The starting design is a 93-residue minibinder that lays its sheet against a helix, loop and strand of antibiotic biosynthesis monooxygenase from Kouleothrix sp.

Target sequence: MIALTVSIEVLPEHIDAFIAATLANAHGARSEPGNLRFDVLRAEDNPQHFTLYEVYASAEALAAHRETPHYQRWLADVTPWMARPRTRVISQLLFFGDAAIH

Starting binder: MKLRFKENYLFMSISFEYEDEGGNRFEVTVMVEVFEDGGKIEFEPFVSVKPLSGDEVSPREVKKVKKENKDEIKEAAEYLKELLRERLRRRRQ

Computed backbone of the complex, before any changes:
């Protein structure tokens, strides 16, 4: 299992559109057999800052995610709304907490 | 071969059509995405394959199409990286 932590700074005038597009991508990702988690977080002390926390079964599952229409649509839509290139940290998952909500 | 471009600030892609020996047609898209990692800008290439005729493409067929177009994909990725570097340089001034 691998985890992605993605940090995104969004231009203020595009926040609502960014949220809508990103939630659509999240729902698409959760339908993928290889996606185990897709959380979208908005910082309370900086409303322009978002974190995506994603878990994939394997590197191949992550590659499959990037080939989906919902990911490619998200990328095309949201990248002009980012204030700077998003950061991405890929990690090995050492402990996976159960989802209490299904 | 027909070339189609999509571009914005943080990614660029180029698509071309490929026809195999059986007459099956595909759209091959080469994309380069921009990330920031530890203060450095990273350019990551990615390739997708979409059928232009018939049903969805199997993973095995995707791998075959990528292999048969390896040189074109590599050249496109390097070209897109150079364009993105120049665009980012101009935006930073």
């Amino acid at each position: 299992m691998i985890a992605l932590t993605v940090s995104i700074e969004v231009l203020p005038e595009h926040i609502d559109a960014f949220i809508a597009a990103t939630l659509a991508n999240a729902h698409g990702a959760r339908s993928e057999p290889g996606n185990l988690r897709f959380d979208v977080l908005r910082a309370e002390d900086n409303p322009q800052h978002f974190t995506l926390y994603e878990v994939y079964a394997s590197a191949e599952a992550l590659a499959a995610h990037r080939e989906t229409p919902h990911y490619q649509r998200w990328l095309a839509d949201v990248t002009p709304w980012m204030a700077r290139p998003r950061t991405r940290v890929i990690s090995q998952l050492l402990f996976f907490g159960d989802a209490a909500i299904h | 071969m027909k070339l189609r471009f999509k571009e914005n600030y943080l990614f660029m892609s180029i698509s071309f059509e490929y026809e195999d020996e059986g007459g099956n047609r595909f759209e091959v898209t080469v994309m380069v995405e921009v990330f920031e990692d530890g203060g450095k800008i990273e350019f990551e290439p990615f390739v997708s394959v979409k059928p232009l005729s018939g049903d969805e493409v199997s993973p095995r067929e995707v791998k075959k199409v990528k292999k048969e177009n390896k040189d074109e994909i590599k050249e496109a990725a390097e070209y897109l990286k150079e364009l993105l570097r120049e665009r980012l340089r101009r935006r930073r001034q």

Nothing here is measured in a lab: the structures are predictions, and each effect is judged by how a model rates the interface.

Binder Leu10 and Phe11 rest around target Thr79, while binder Glu36 pairs its backbone with target Arg86. Binder Glu33, Glu36 and Glu44 form salt bridges with target arginines. Each trial mutates the best binder so far, called the parent.

## Trial 1

Would Asn8Val, Phe46Arg and Ser48His make binding worse or better? Far worse, the model predicts. Binder Asn8 gives up its hydrogen bond to target Thr79, and arginine replaces a ring beside target Arg66, possibly causing repulsion. The variant cannot be placed reliably, so the cause is uncertain.

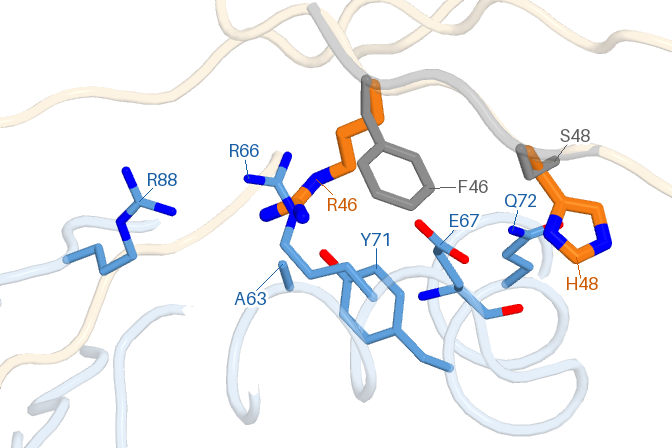
Phe46Arg and Ser48His laid onto the parent's pose near target Arg66, Glu67 and Gln72, with old side chains gray, new ones orange and target residues blue. Only one of the repeated predictions is pictured each time, with dashes for its possible hydrogen bonds; a bond that most other predictions lack is treated as absent in the text.

## Trial 2

Where does the variant with Tyr9Arg, Leu10Ile and Phe11Tyr land relative to the parent? Below it in the prediction. The parent's Leu10 and Phe11 cover the patch around target Thr79. Reshaping both may disturb that fit, but no dependable pose shows how.

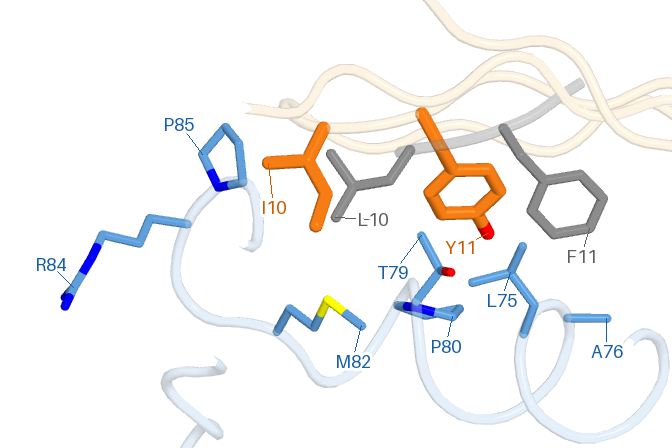
Leu10Ile and Phe11Tyr near target Leu75, Thr79 and Pro85.

## Trial 3

Do Asn8Leu, Val34Ile, Phe35Gln and Lys66Glu weaken or strengthen the association? They are predicted to weaken it greatly. The binder loses a ring against target Arg86 and Arg88, and reverses the charge that pairs with target Glu67. Either could hurt, though the new placement is unresolved.

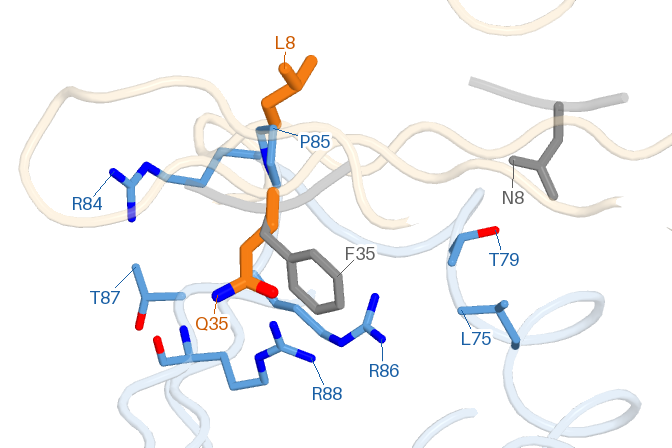
Phe35Gln and Asn8Leu laid onto the parent's pose near target Thr79, Arg86 and Arg88.

## Trial 4

Would Leu10Asn and Pro59Glu make this a worse or better binder? Better, as modelled, and it becomes the parent. Where leucine only packs, binder Asn10 hydrogen-bonds to the backbone of target Thr79 and Met82, a role that suits a small amide. Binder Glu59 newly reaches target Pro69. The pose also shifts, pairing binder Asp37 with target Arg88, so neither mutation can take sole credit.

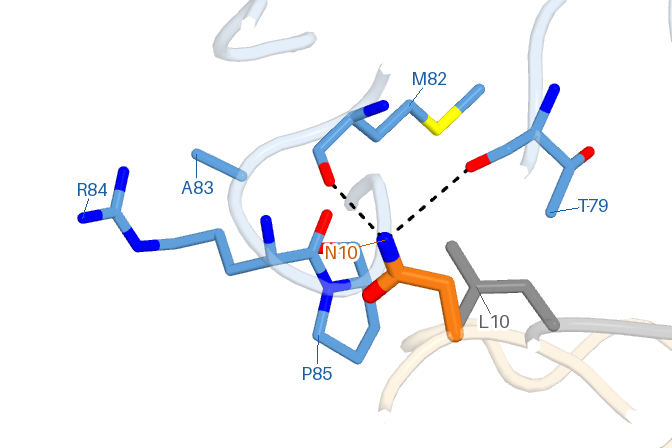
Leu10Asn beside target Thr79, Met82 and Pro85.

## Trial 5

Where do Glu33Gly and Glu36Ala leave the design? Below the parent, by prediction. Binder Ala36 keeps the backbone pairing, but Gly33 loses the salt bridge to target Arg86 and the packing against target Leu75. Glycine may also loosen the strand.

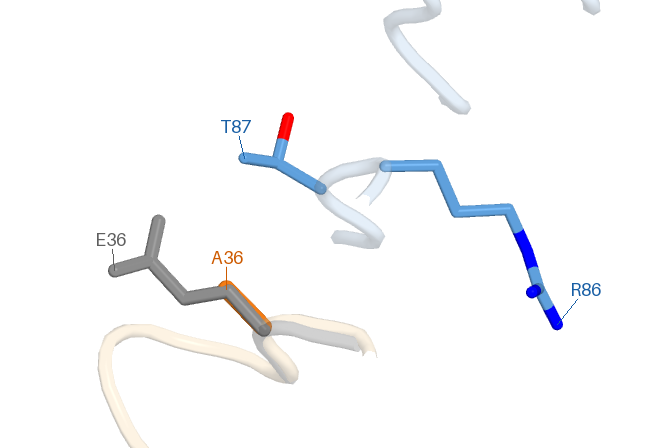
Glu36Ala beside target Arg86 and Thr87.

## Trial 6

Does Phe11Leu weaken or strengthen the association? It weakens the modelled association. The binder's ring spans target Thr79 and Pro80, whereas leucine reaches only Thr79. This lone change suggests that a shorter, branched side chain fits the helix surface less well.

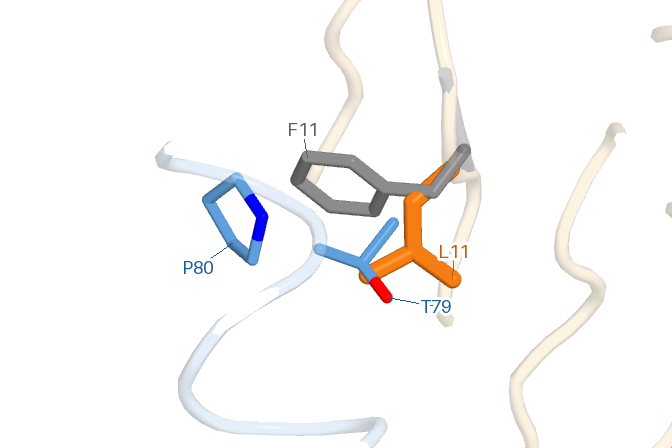
Phe11Leu beside target Thr79 and Pro80.

## Trial 7

Would Phe11Met and Phe46Thr hurt or help binding? Neither, the model suggests, and the parent stays. Binder Met11 misses target Pro80 and Thr46 only grazes target Leu75, both touched by the former rings. New contacts, including binder Met31 against target Leu75, may compensate.

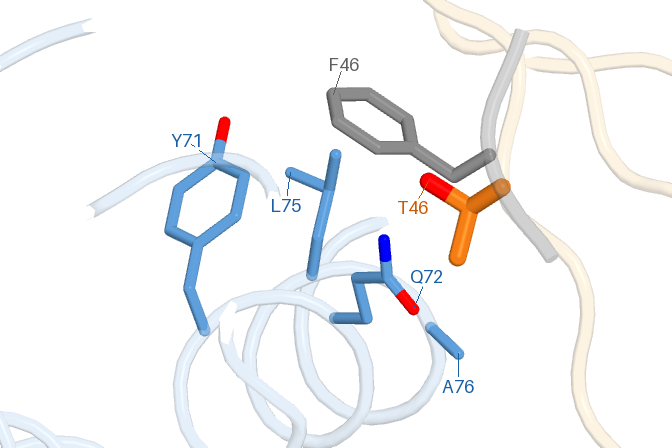
Phe46Thr near target Gln72, Leu75 and Ala76.

## Trial 8

Where does the variant with Phe35Val, Gly38Asn and Val47Ala land? Above the parent in the prediction, so all three carry forward. Binder Val35, a good strand former, still lies against target Arg86 and Arg88. Binder Asn38 keeps the backbone bond to target Arg88 and adds a hydrogen bond to the backbone of target Ile90, plausibly securing the strand's end. Binder Ala47 has no lasting contact.

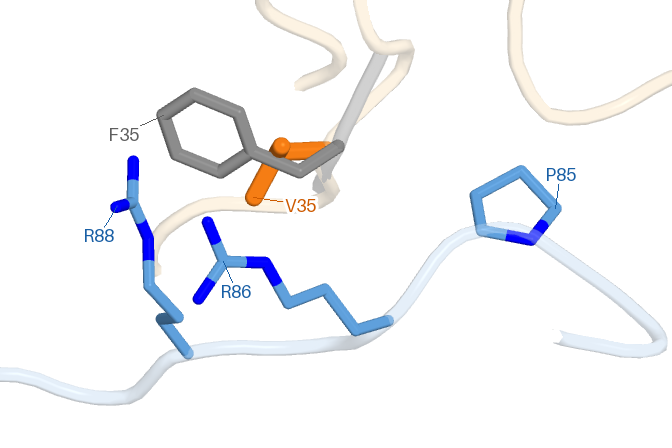
Phe35Val beside target Arg86 and Arg88.

## Trial 9

Do Val35Trp and Asp37Val loosen or tighten the association? They are expected to loosen it. Tryptophan extends to target Arg66, but binder positions 37 and 44 both lose their salt bridges to target Arg88. Extra bulk apparently cannot replace those polar partners.

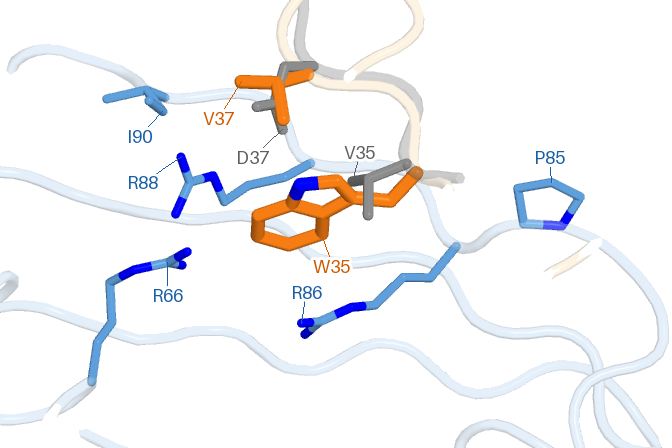
Val35Trp and Asp37Val near target Arg66, Arg86 and Arg88.

## Trial 10

Would Phe11Tyr, Glu36Ile, Asp37Asn and Val62Gln make binding worse or better? Better, the model predicts, and this is the new parent. Binder Ile36 keeps the backbone pairing and adds nonpolar contact with target Pro85, a possible source of the gain. Binder Asn37 holds target Arg88 by a hydrogen bond instead of a salt bridge. Binder Tyr11 preserves the ring's contacts, and Gln62 stays off the interface.

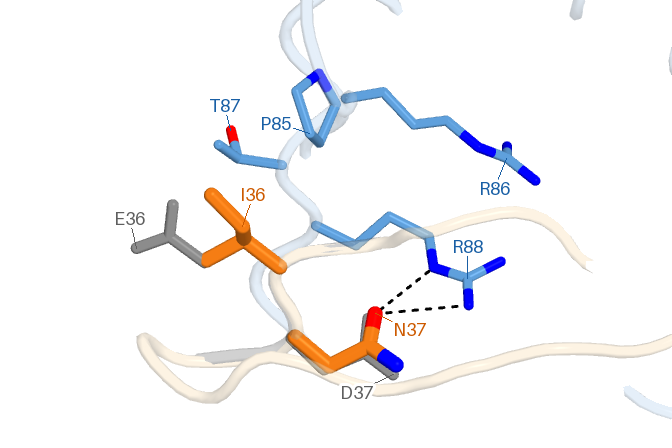
Glu36Ile and Asp37Asn along target Pro85, Thr87 and Arg88.

## Trial 11

Where do Asn8Phe, Asn10Trp and Glu59Ile put the design? Below the parent, as computed. The rings add packing on target Ala83, Thr79 and Met82, and binder Ile59 still meets target Pro69. However, binder Asn10's hydrogen bonds to the backbone of target Met82 and Arg84 disappear, which may matter more.

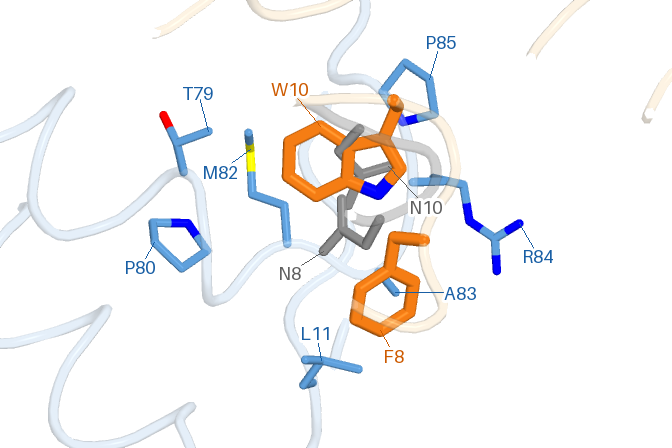
Asn10Trp and Asn8Phe near target Met82, Ala83 and Arg84.

## Trial 12

Do Ile36Arg and Glu44Met weaken or strengthen the association? They weaken it in the model. Binder Arg36 keeps the backbone pairing but leaves target Pro85, while Met44 cannot form the salt bridge to target Arg88. A more positive binder probably also suits this arginine-rich surface poorly.

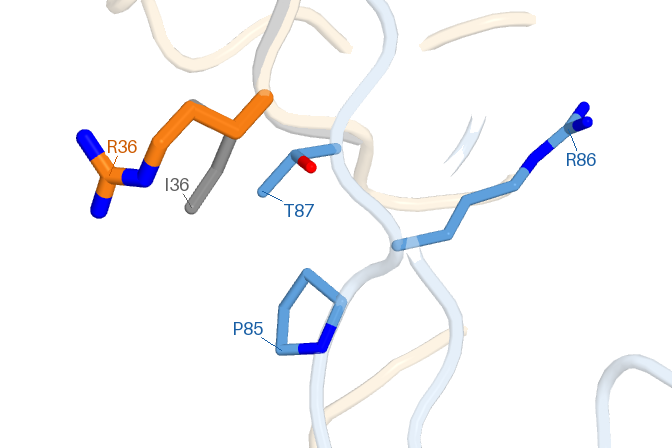
Ile36Arg beside target Pro85, Arg86 and Thr87.

## Trial 13

Would Asn10Tyr, Tyr11His, Glu33Gln and Ser48Lys hurt or help binding? They are predicted to hurt it greatly. Binder Tyr10 loses the hydrogen bonds to the target loop's backbone, and Gln33 exchanges a salt bridge with target Arg86 for hydrogen bonds. These are the likelier causes, since binder His11 and Lys48 touch what their predecessors touch.

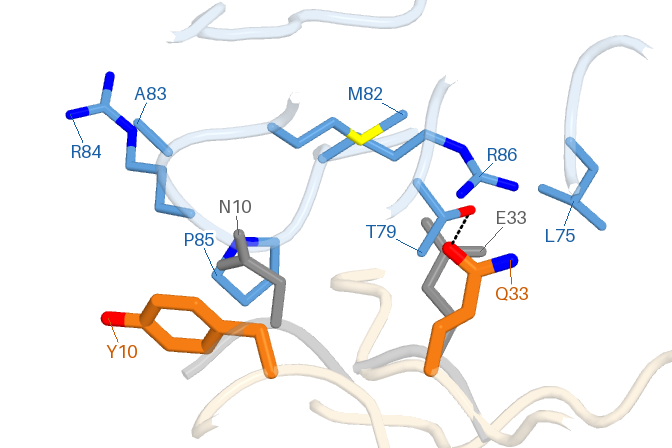
Asn10Tyr and Glu33Gln near target Thr79, Arg84 and Arg86.

## Trial 14

Where does Tyr9Val land relative to the parent? Far above it in the prediction, and it is kept. Tyrosine only brushes target Pro85, and valine only skims target Ala83, Arg84 and Pro85, so direct contacts do not explain the gain. Valine may instead help shape the binder's loop.

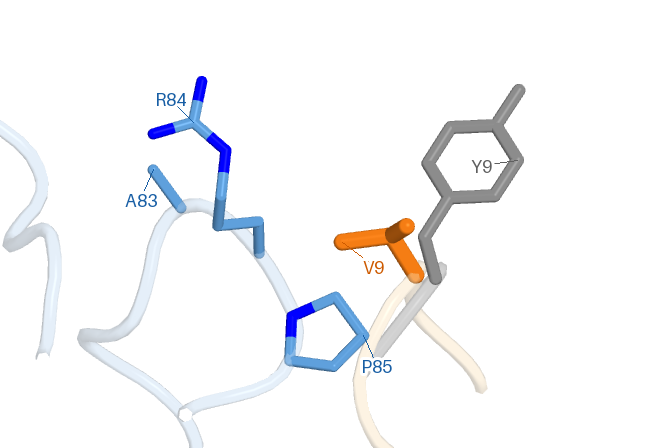
Tyr9Val near target Ala83, Arg84 and Pro85.

## Trial 15

Does Val35Gln weaken or strengthen the association? It sharply weakens the predicted association. Valine's packing against target Arg86 fades, and binder Glu44 loses its salt bridge to target Arg88, although binder Asn10 gains contacts. A flexible polar side chain seems to support this part of the interface poorly.

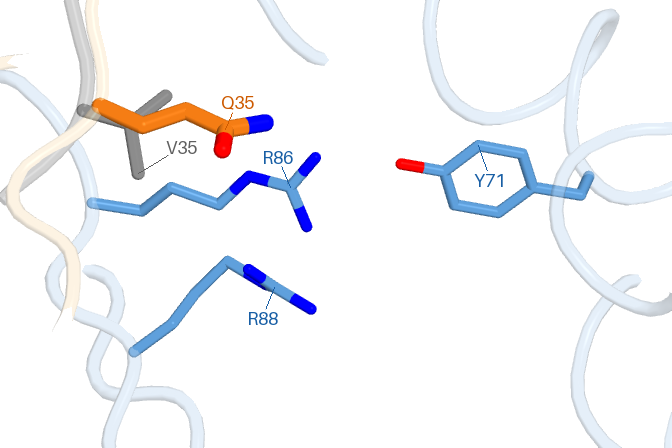
Val35Gln near target Tyr71, Arg86 and Arg88.

## Trial 16

Would Phe5Tyr make this a worse or better binder? Far worse, as modelled. Neither residue keeps contact with the target, so the interface offers no explanation. The added hydroxyl might disturb the binder's own packing.

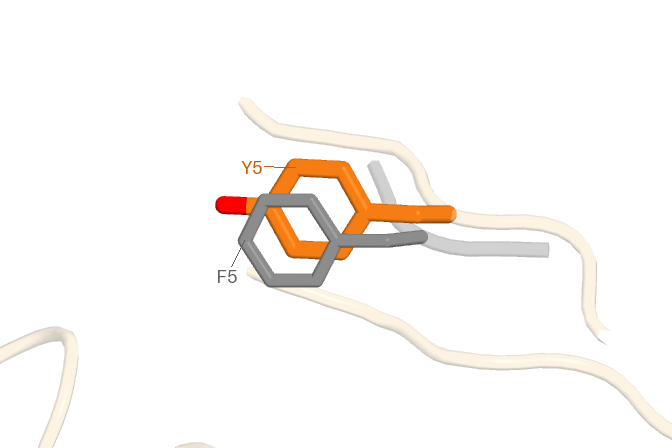
Phe5Tyr, with no target residue close enough to draw.

## Trial 17

Where do Asn10Thr, Val35Gln and Ile36Glu leave the design? Far below the parent, by prediction. Binder Thr10 still bonds to the backbone of target Thr79 and Gln35 still meets target Arg86, but binder Glu36 loses target Pro85. Binder Glu44 switches from target Arg88 to Arg66. Val35Gln, already costly alone, probably contributes.

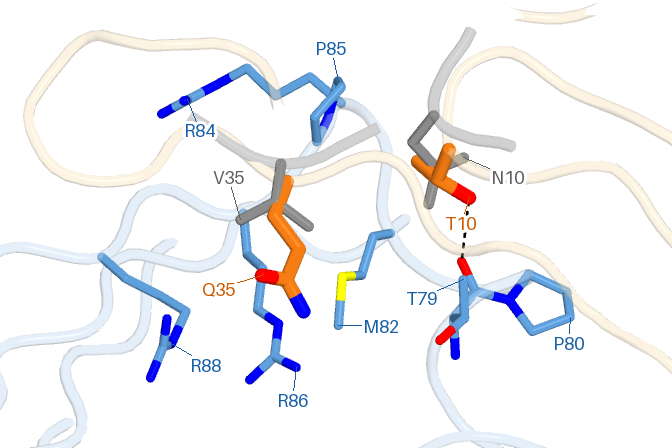
Asn10Thr and Val35Gln near target Thr79, Pro85 and Arg86.

## Trial 18

Do Ile36Trp, Asn37Asp and Ala77Leu loosen or tighten the association? They loosen it in the model. Binder Asp37 regains a salt bridge to target Arg88, but Trp36 misses target Pro85 despite its size, suggesting that isoleucine's shape matters. Binder Leu77 is off the interface.

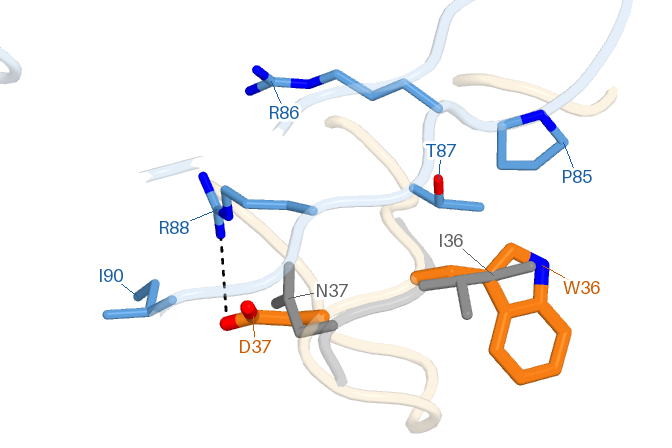
Ile36Trp and Asn37Asp along target Pro85, Thr87 and Arg88.

## Trial 19

Would Asn37Asp, Lys66Leu, Glu72Asp and Arg91Met make binding worse or better? Far worse, the model predicts. Binder Asp37 trades packing and a hydrogen bond for a salt bridge with target Arg88, and binder Leu66 loses lysine's hydrogen bond to target Gln72. The other two sites make no regular target contact, and no single cause can be isolated.

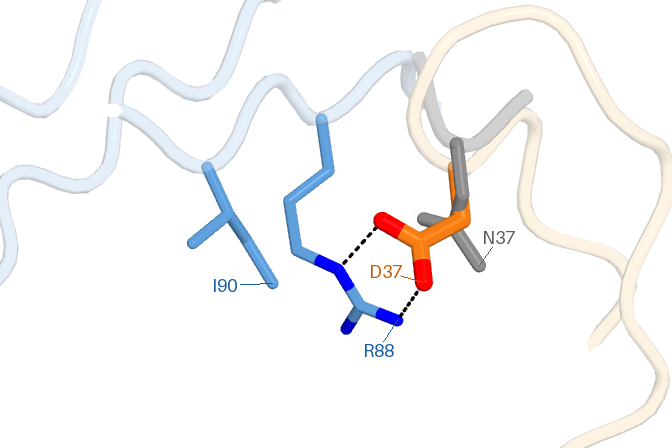
Asn37Asp beside target Arg88 and Ile90.

## What the target wants

The best design is the parent made in trial 14, predicted to be far better than the start. It carries Tyr9Val, Leu10Asn, Phe11Tyr, Phe35Val, Glu36Ile, Asp37Asn, Gly38Asn, Val47Ala, Pro59Glu and Val62Gln.

Final binder: MKLRFKENVNYMSISFEYEDEGGNRFEVTVMVEVVINNGKIEFEPFASVKPLSGDEVSEREQKKVKKENKDEIKEAAEYLKELLRERLRRRRQ

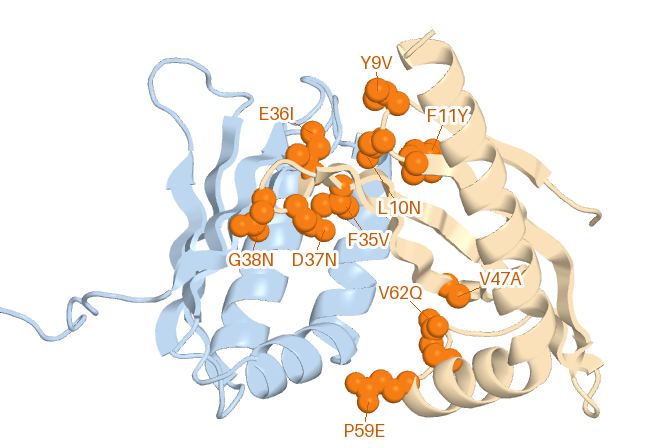
The final complex, with the target pale blue, the binder pale orange and side chains that differ from the start as orange spheres.

The predictions favor a binder strand whose positions 36 and 38 pair with the backbone of target Arg86 and Arg88. Along it, they favor compact, branched nonpolar residues followed by small polar ones: Val35 against target Arg86, Ile36 against target Pro85 and Thr87, Asn37 bonding to target Arg88, and Asn38 to the backbone of target Ile90.

Around target Thr79 and Pro80, they favor a small amide at binder position 10 and a phenylalanine or tyrosine ring at 11, though methionine is tolerated in one pairing. Acidic binder residues 33 and 44 complement target Arg86 and Arg88. Binder Phe46, Glu59 and Lys66 complete the contact along the target helix. Most of these preferences are inferred from combined mutations.

Single mutations give the firmest guidance: keep valine at binder position 9, and avoid tyrosine at 5, leucine at 11 and glutamine at 35. Less certainly, the predictions disfavor bulky rings at binder positions 10 and 36, and the removal of the acids at 33 and 44.